User: The target is a TubC N-terminal docking domain-containing protein from Rubrobacteraceae, possibly just one domain of it, and the binder is a 69-residue minibinder.

Target sequence: MNAKLLLDDLRGRGVKIETDGERLLVDAPAGVITEDLRDALIKNKTGLLKLLERERRRLEEASMRGLIIRWSEYPTWIKLHDPLTGEWHEVRASECLPGIIRTANRYYRRKDDTA

Starting binder: DIEKFAKRREIAKRLFREFIEFLRKNVKNAPKRQEYLIDIYLALSSLPMSEEKLREAVAKAKARVKADQ

Predicted complex (target, then binder):
Amino acid sequence: MNAKLLLDDLRGRGVKIETDGERLLVDAPAGVITEDLRDALIKNKTGLLKLLERERRRLEEASMRGLIIRWSEYPTWIKLHDPLTGEWHEVRASECLPGIIRTANRYYRRKDDTA
Amino acid sequence: DIEKFAKRREIAKRLFREFIEFLRKNVKNAPKRQEYLIDIYLALSSLPMSEEKLREAVAKAKARVKADQ
């Protein structure tokens, strides 16, 4: 099983996976991480780190190019403003990549008045 | 030419909307859809990009999605 397929599978199960640059930071509902999944995480650690770091860099670049990510007025939703279309897209926070949540949280304290 | 910029922007908008719809139909994993969305956004936001390049970028992105399934 390659690292990308594993990452997609874990995220489909509600597992949140991030990196601090050296370690995998895993947040999963109780009972989701079986012995087999734990072994797969260990086996694929290096590949997962590479994927997560690339993901973080690509999200940062998208933000620099004008993709706006904010909390919606509805507490469990994130809104994304796409400058290419001028439209807002709403996604449930529970379904968002951790980097998207982190970006929205950063702007929360800045009193985003566009809502 | 102002008309060229406006036309290119409208084409990009249409292609982006079509790609979002394509993702919803072909990719069930929401985080994976967000990954593809970020990737196509970066591709379509590159400057300068002709209509031909915009269409090529979307076609390449769709082919990648299908290959990944």

Where does the binder sit?

Expert: Its second helix lies across a charged, helical part of the target, including K4, D8, R11 and R58, and reaches the hydrophobic L67 and L97. Its first helix meets the target's stretch from D82 to H89. Every structure and outcome here is computed from a predicted interface, and none is measured. Each mutant is compared with the baseline, the best design up to that point.

User: What does R17H do in the binder's first helix?

Expert: The predicted effect is neutral, so the baseline stays. Arginine forms a salt bridge with the target's E87, whereas the shorter, mostly uncharged histidine only grazes it. That bridge appears to be dispensable.

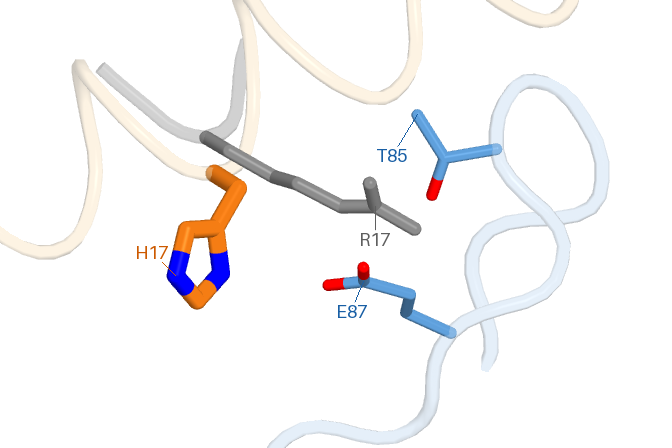
R17H beside the target's T85 and E87, with the old side chain gray, the new one orange and target residues blue. In every panel, a dashed line is a polar contact in that particular model; the description keeps to bonds found in a majority of the models.

User: How about Q34H/E35D in the second helix?

Expert: Here the predicted effect is negative. In the baseline, Q34 hydrogen-bonds to the target's backbone at E95 and L97 and rests against C96, L97 and I100, while E35 pairs with the target's K4 and R11. The mutant cannot be placed reliably, so its contacts are unknown. A rigid ring and a shorter acid might each miss those partners.

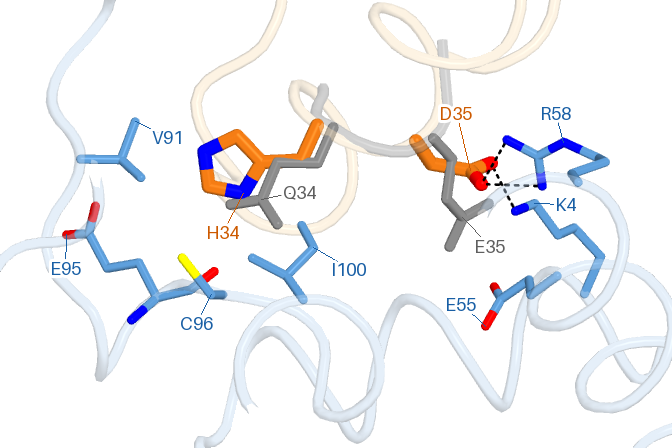
Q34H/E35D with the target's K4, E55, R58, V91, E95, C96 and I100.

User: And I20F/L42F, with one swap in each helix?

Expert: This pair has a negative predicted effect, and its binding position is uncertain. Originally I20 leans on the target's H89, and L42 nestles against the target's R58, E61 and A62. Phenylalanine may be too bulky at either spot, but the swaps cannot be judged separately.

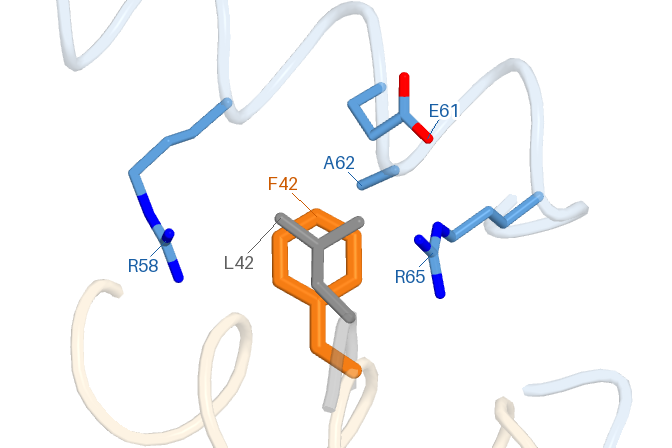
L42F with the target's R58, E61, A62 and R65.

User: What happens with L37F in the second helix?

Expert: The predicted effect is strongly positive, and this mutant becomes the baseline. Leucine only brushes the target's L80, but phenylalanine reaches the target's L67 and H89. As the sole swap, it earns the credit, probably because its broad ring fills hydrophobic space that leucine leaves open.

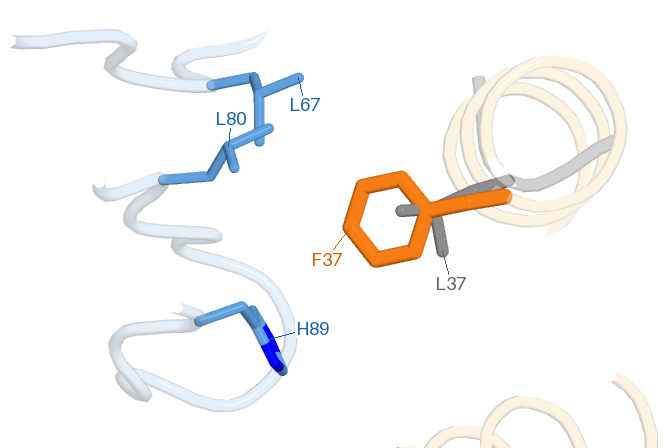
L37F with the target's L67, L80 and H89.

User: What about Q34E/E35A?

Expert: Its predicted effect is strongly negative. E34 keeps glutamine's packing and the hydrogen bond to the target's L97 backbone, but loses the one to E95. That fits the chemistry, since glutamine's amide can donate a hydrogen bond and a charged glutamate cannot. A35 gives up the salt bridges to the target's K4 and R11. Either loss could matter, and the second seems not to be repaid by removing an acid from near the target's D8 and E55.

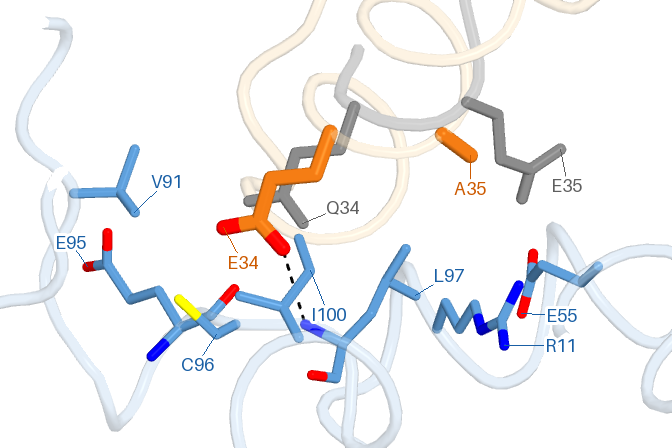
Q34E/E35A with the target's R11, E55, V91, E95, C96, L97 and I100.

User: How does P31N/K32R fare, near the start of that helix?

Expert: It comes out neutral in the prediction and is not kept. N31 retains proline's contact with the target's L97 but leaves R11. R32 preserves lysine's salt bridge to the target's D8, while approaching the like-charged K4. The binder's R33 gains a bridge to the target's E95, and the binder's N29 and Q34 lose hydrogen bonds to the D8 and E95 backbones, respectively. These changes may roughly cancel.

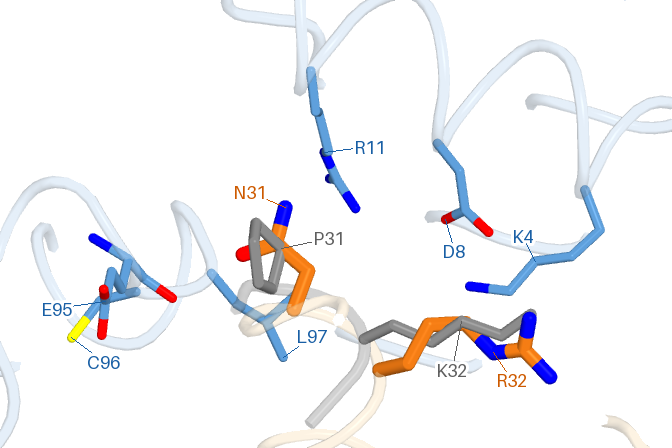
P31N/K32R with the target's K4, D8, R11, E95, C96 and L97.

User: And L42P/S45N, farther along?

Expert: The predicted effect is negative by a wide margin, and no dependable placement emerges. In the baseline, L42 lies against the target's R58, E61 and A62, and the backbone of S45 hydrogen-bonds to the target's R65. Proline lacks the backbone hydrogen needed within a helix, so distortion is plausible, though asparagine may contribute too.

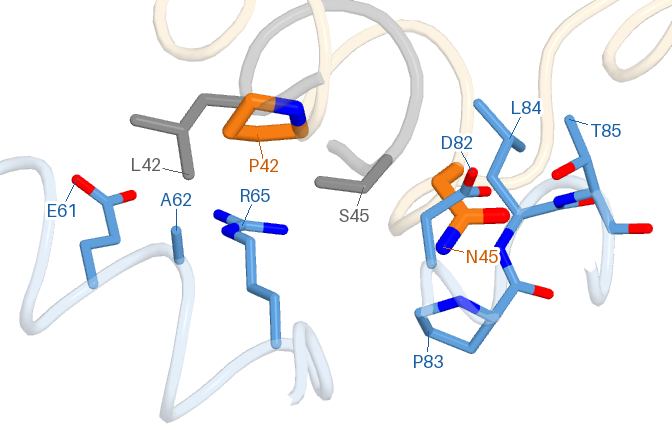
L42P/S45N laid onto the earlier design's pose, with the target's E61, A62, R65, D82, P83, L84 and T85.

User: What does R9K do in the first helix?

Expert: Essentially nothing changes in the prediction, and R9 stays. Both side chains are positively charged and only skim the target's P83 and L84, so there is probably little to gain or lose between them.

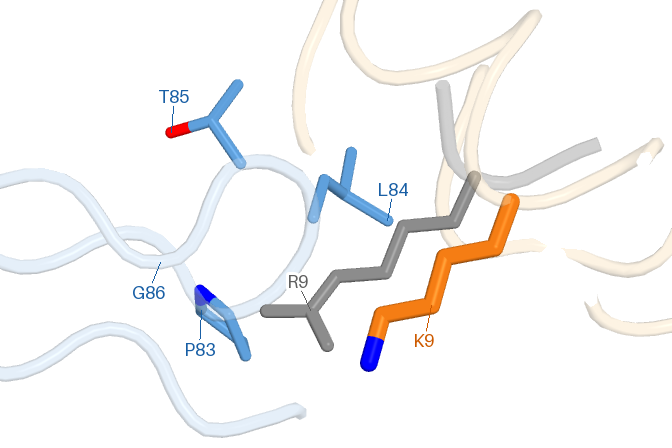
R9K with the target's P83, L84, T85 and G86.

User: How about D39E/Y41L in the second helix?

Expert: The predicted effect is positive, making this the baseline. D39 pairs with the target's R58, and the longer E39 reaches R54 as well. Y41 has broad contacts, including hydrogen bonds to the target's backbone at R65 and L67, whereas L41 keeps only the packing against L67 and P83. The binder's F37 also gains contact with the target's L80, while the binder's F16 leaves T85. The added salt bridge or an easier fit around leucine could explain the gain, but neither swap is isolated.

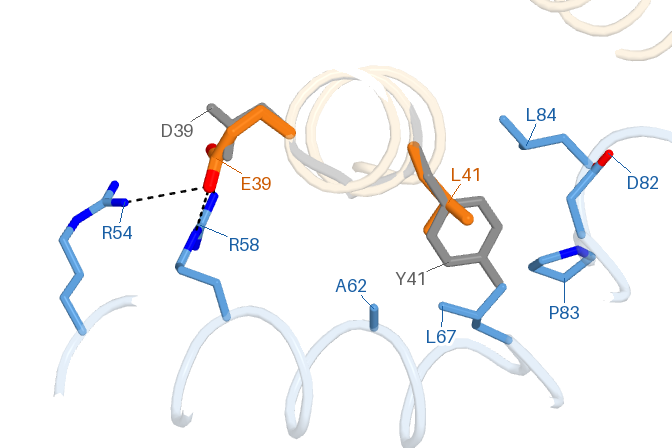
D39E/Y41L with the target's R54, R58, A62, L67, D82, P83 and L84.

User: What comes of P31E/L44Y?

Expert: A large negative effect is predicted. E31 keeps proline's contact with the target's R11, adds C96 and L97, and forms a salt bridge with the target's K16. Y44 meets the target's L84, just as leucine does. The binder's F16 regains T85, while its N29 loses the D8 backbone bond and its F37 leaves L80. These contacts do not readily explain so large a drop.

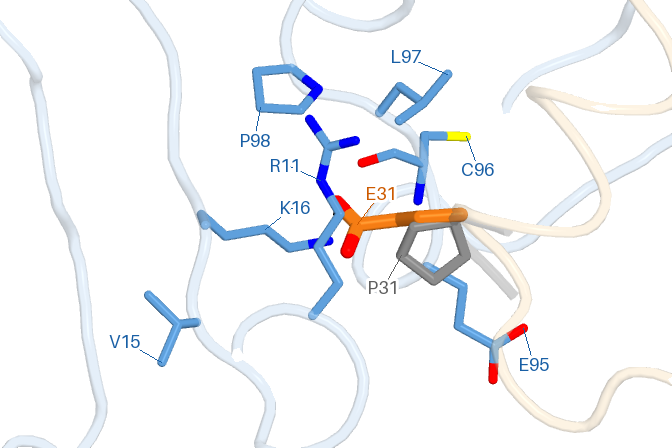
P31E with the target's R11, V15, K16, E95, C96, L97 and P98.

User: And N29M/E39S, where position 29 is in the loop between the binder's helices?

Expert: The predicted effect is sharply negative. N29 hydrogen-bonds to the target's D8 backbone, but methionine finds no lasting partner. Serine, short and uncharged, replaces the salt bridges to the target's R54 and R58 with a glancing touch on R58. The binder shifts, separating its P31 from the target's R11 and its F37 from L80. Losing these polar anchors together may be what lets it move.

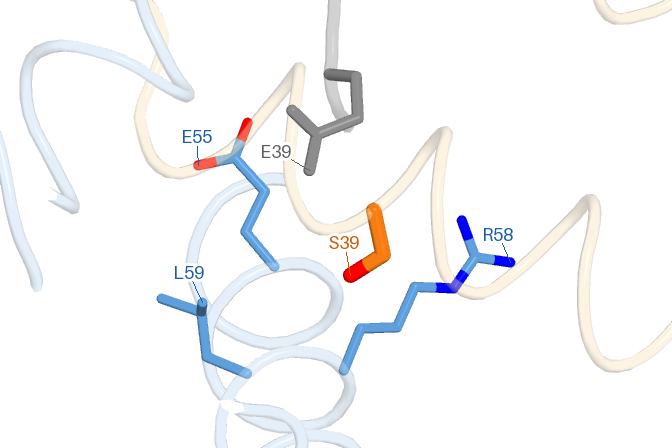
E39S with the target's E55, R58 and L59, the old binder laid onto the new pose.

User: What does K32R do on its own?

Expert: Its predicted effect is neutral, and lysine stays. Both residues touch the target's D8 and form a salt bridge with it. Arginine also nears the target's positively charged K4, and the binder's F16 picks up T85. Either basic side chain seems adequate here.

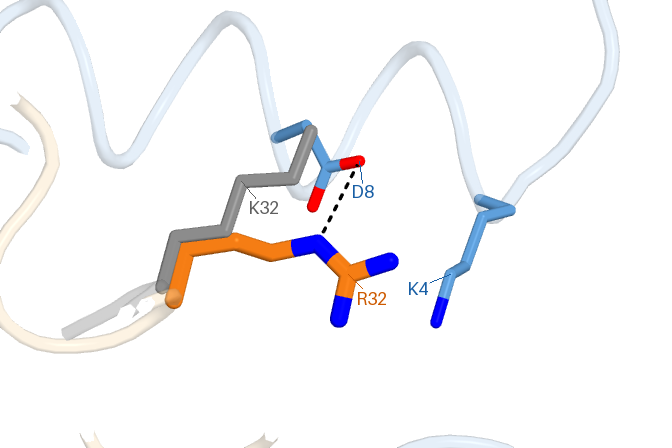
K32R with the target's K4 and D8.

User: How does R24H/L42Y turn out?

Expert: The predicted effect is heavily negative, and the model cannot settle on a binding position. R24, in the first helix, has no consistent target contact, whereas L42 fits against the target's R58, E61 and A62. Crowding by tyrosine is a reasonable suspicion, as with phenylalanine, although every swap at 42 so far comes with a second change.

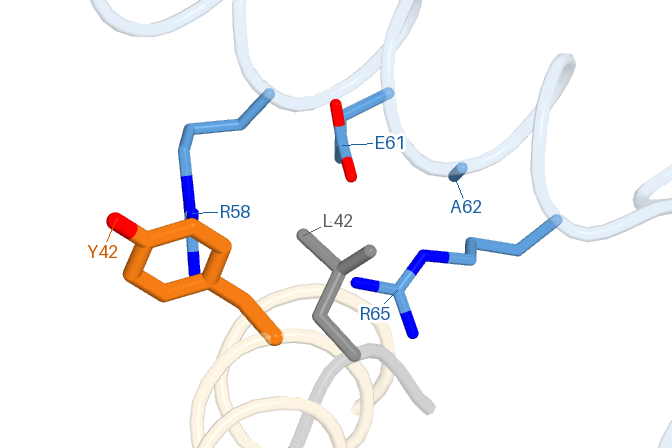
L42Y laid onto the earlier design's pose, with the target's R58, E61, A62 and R65.

User: What about P31R/S45L?

Expert: This has a positive predicted effect and takes over as the baseline. R31 keeps proline's contact with the target's R11, extends along E95 and L97, and hydrogen-bonds to the S94 backbone. L45 trades serine's hydrogen bonds to the target's R65 for packing against R65 and L84. The binder's F16 regains T85, but its N29 loses the D8 bond, its E35 the R11 bridge and its F37 the L80 contact. The added packing may outweigh those losses, though each swap's share is unknown.

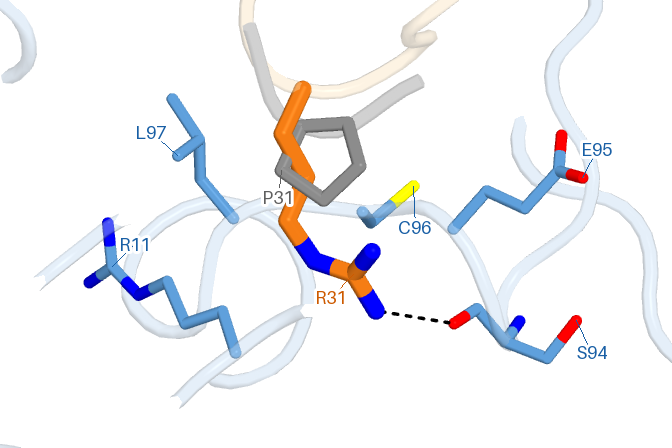
P31R with the target's R11, S94, E95, C96 and L97.

User: And F16I/E39I?

Expert: The predicted effect is strongly negative. F16, in the first helix, covers the target's D82, L84 and T85, while isoleucine reaches only L84. I39 touches the target's R58 but cannot form glutamate's salt bridges. The binder's E35 now pairs with R58 and leaves L97, and its F37 exchanges H89 for D82. Less coverage at 16 and lost charge at 39 are both plausible causes.

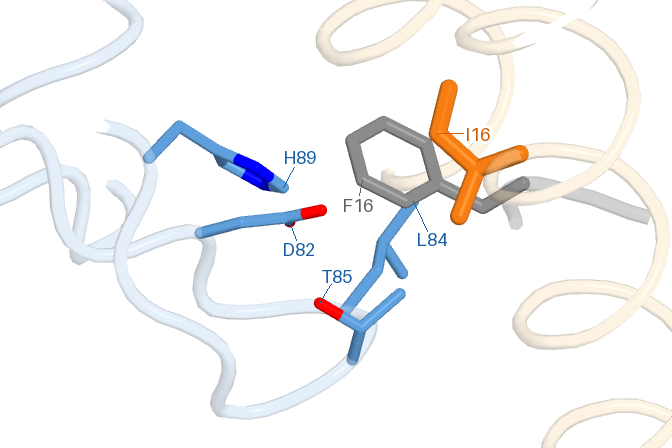
F16I with the target's D82, L84, T85 and H89.

User: What does F16Y do?

Expert: Its predicted effect is negative, so phenylalanine stays. Tyrosine keeps the same packing and adds hydrogen bonds to the target's D82 and H89, but the binder's F37 loses contact with H89. The hydroxyl may disturb that neighboring fit, or cost more to strip of water than its bonds repay.

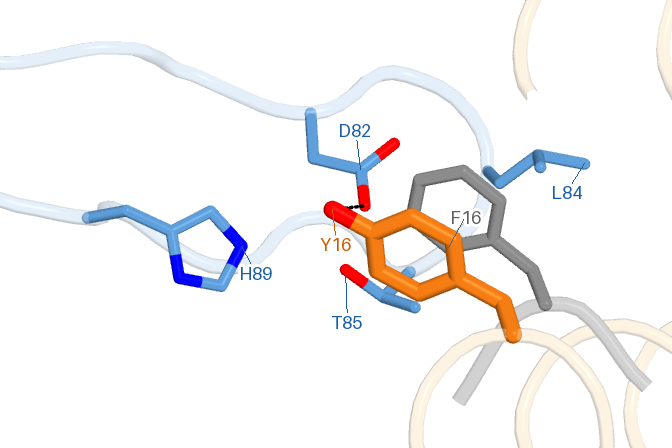
F16Y with the target's D82, L84, T85 and H89.

User: Which design is best overall?

Expert: The one carrying P31R/L37F/D39E/Y41L/S45L. It is predicted to bind far better than the starting design, with a confidently modelled interface.

Final binder: DIEKFAKRREIAKRLFREFIEFLRKNVKNARKRQEYFIEILLALLSLPMSEEKLREAVAKAKARVKADQ

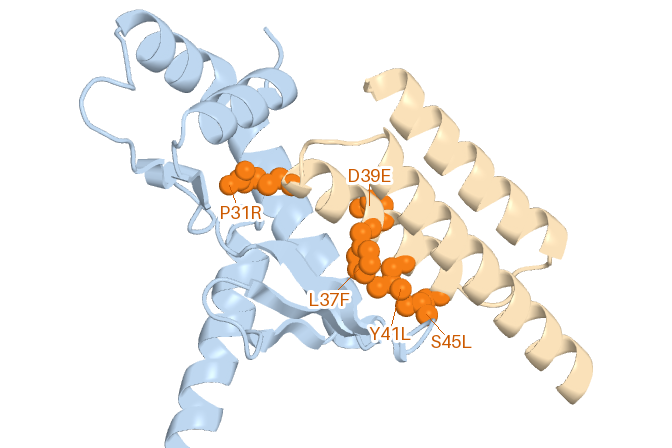
The whole final complex, with the target pale blue, the binder pale orange and side chains that differ from the start as orange spheres.

User: So what does this target want from a binder?

Expert: The predictions favor phenylalanine at binder position 37, near the target's H89, and at 16, over the target's D82, L84 and T85. Single swaps support both choices. Evidence from paired swaps favors leucines at 41, 42 and 45, facing the target's surface around A62, R65, L67, P83 and L84.

Around this packing, the predictions favor glutamine at 34 for the target's E95 and L97 backbone, glutamate at 35 for K4, glutamate at 39 for R54 and R58, and arginine at 31 near S94. Lysine and arginine serve equally at 32, opposite the target's D8, and binder positions 9 and 17 tolerate the swaps tried.

The predictions argue against tyrosine at 16 and, less directly, against isoleucine there, aromatics or proline at 42, changing 34 and 35 together, and removing the charge at 39. Extra hydrogen bonds or salt bridges alone do not guarantee better predicted binding.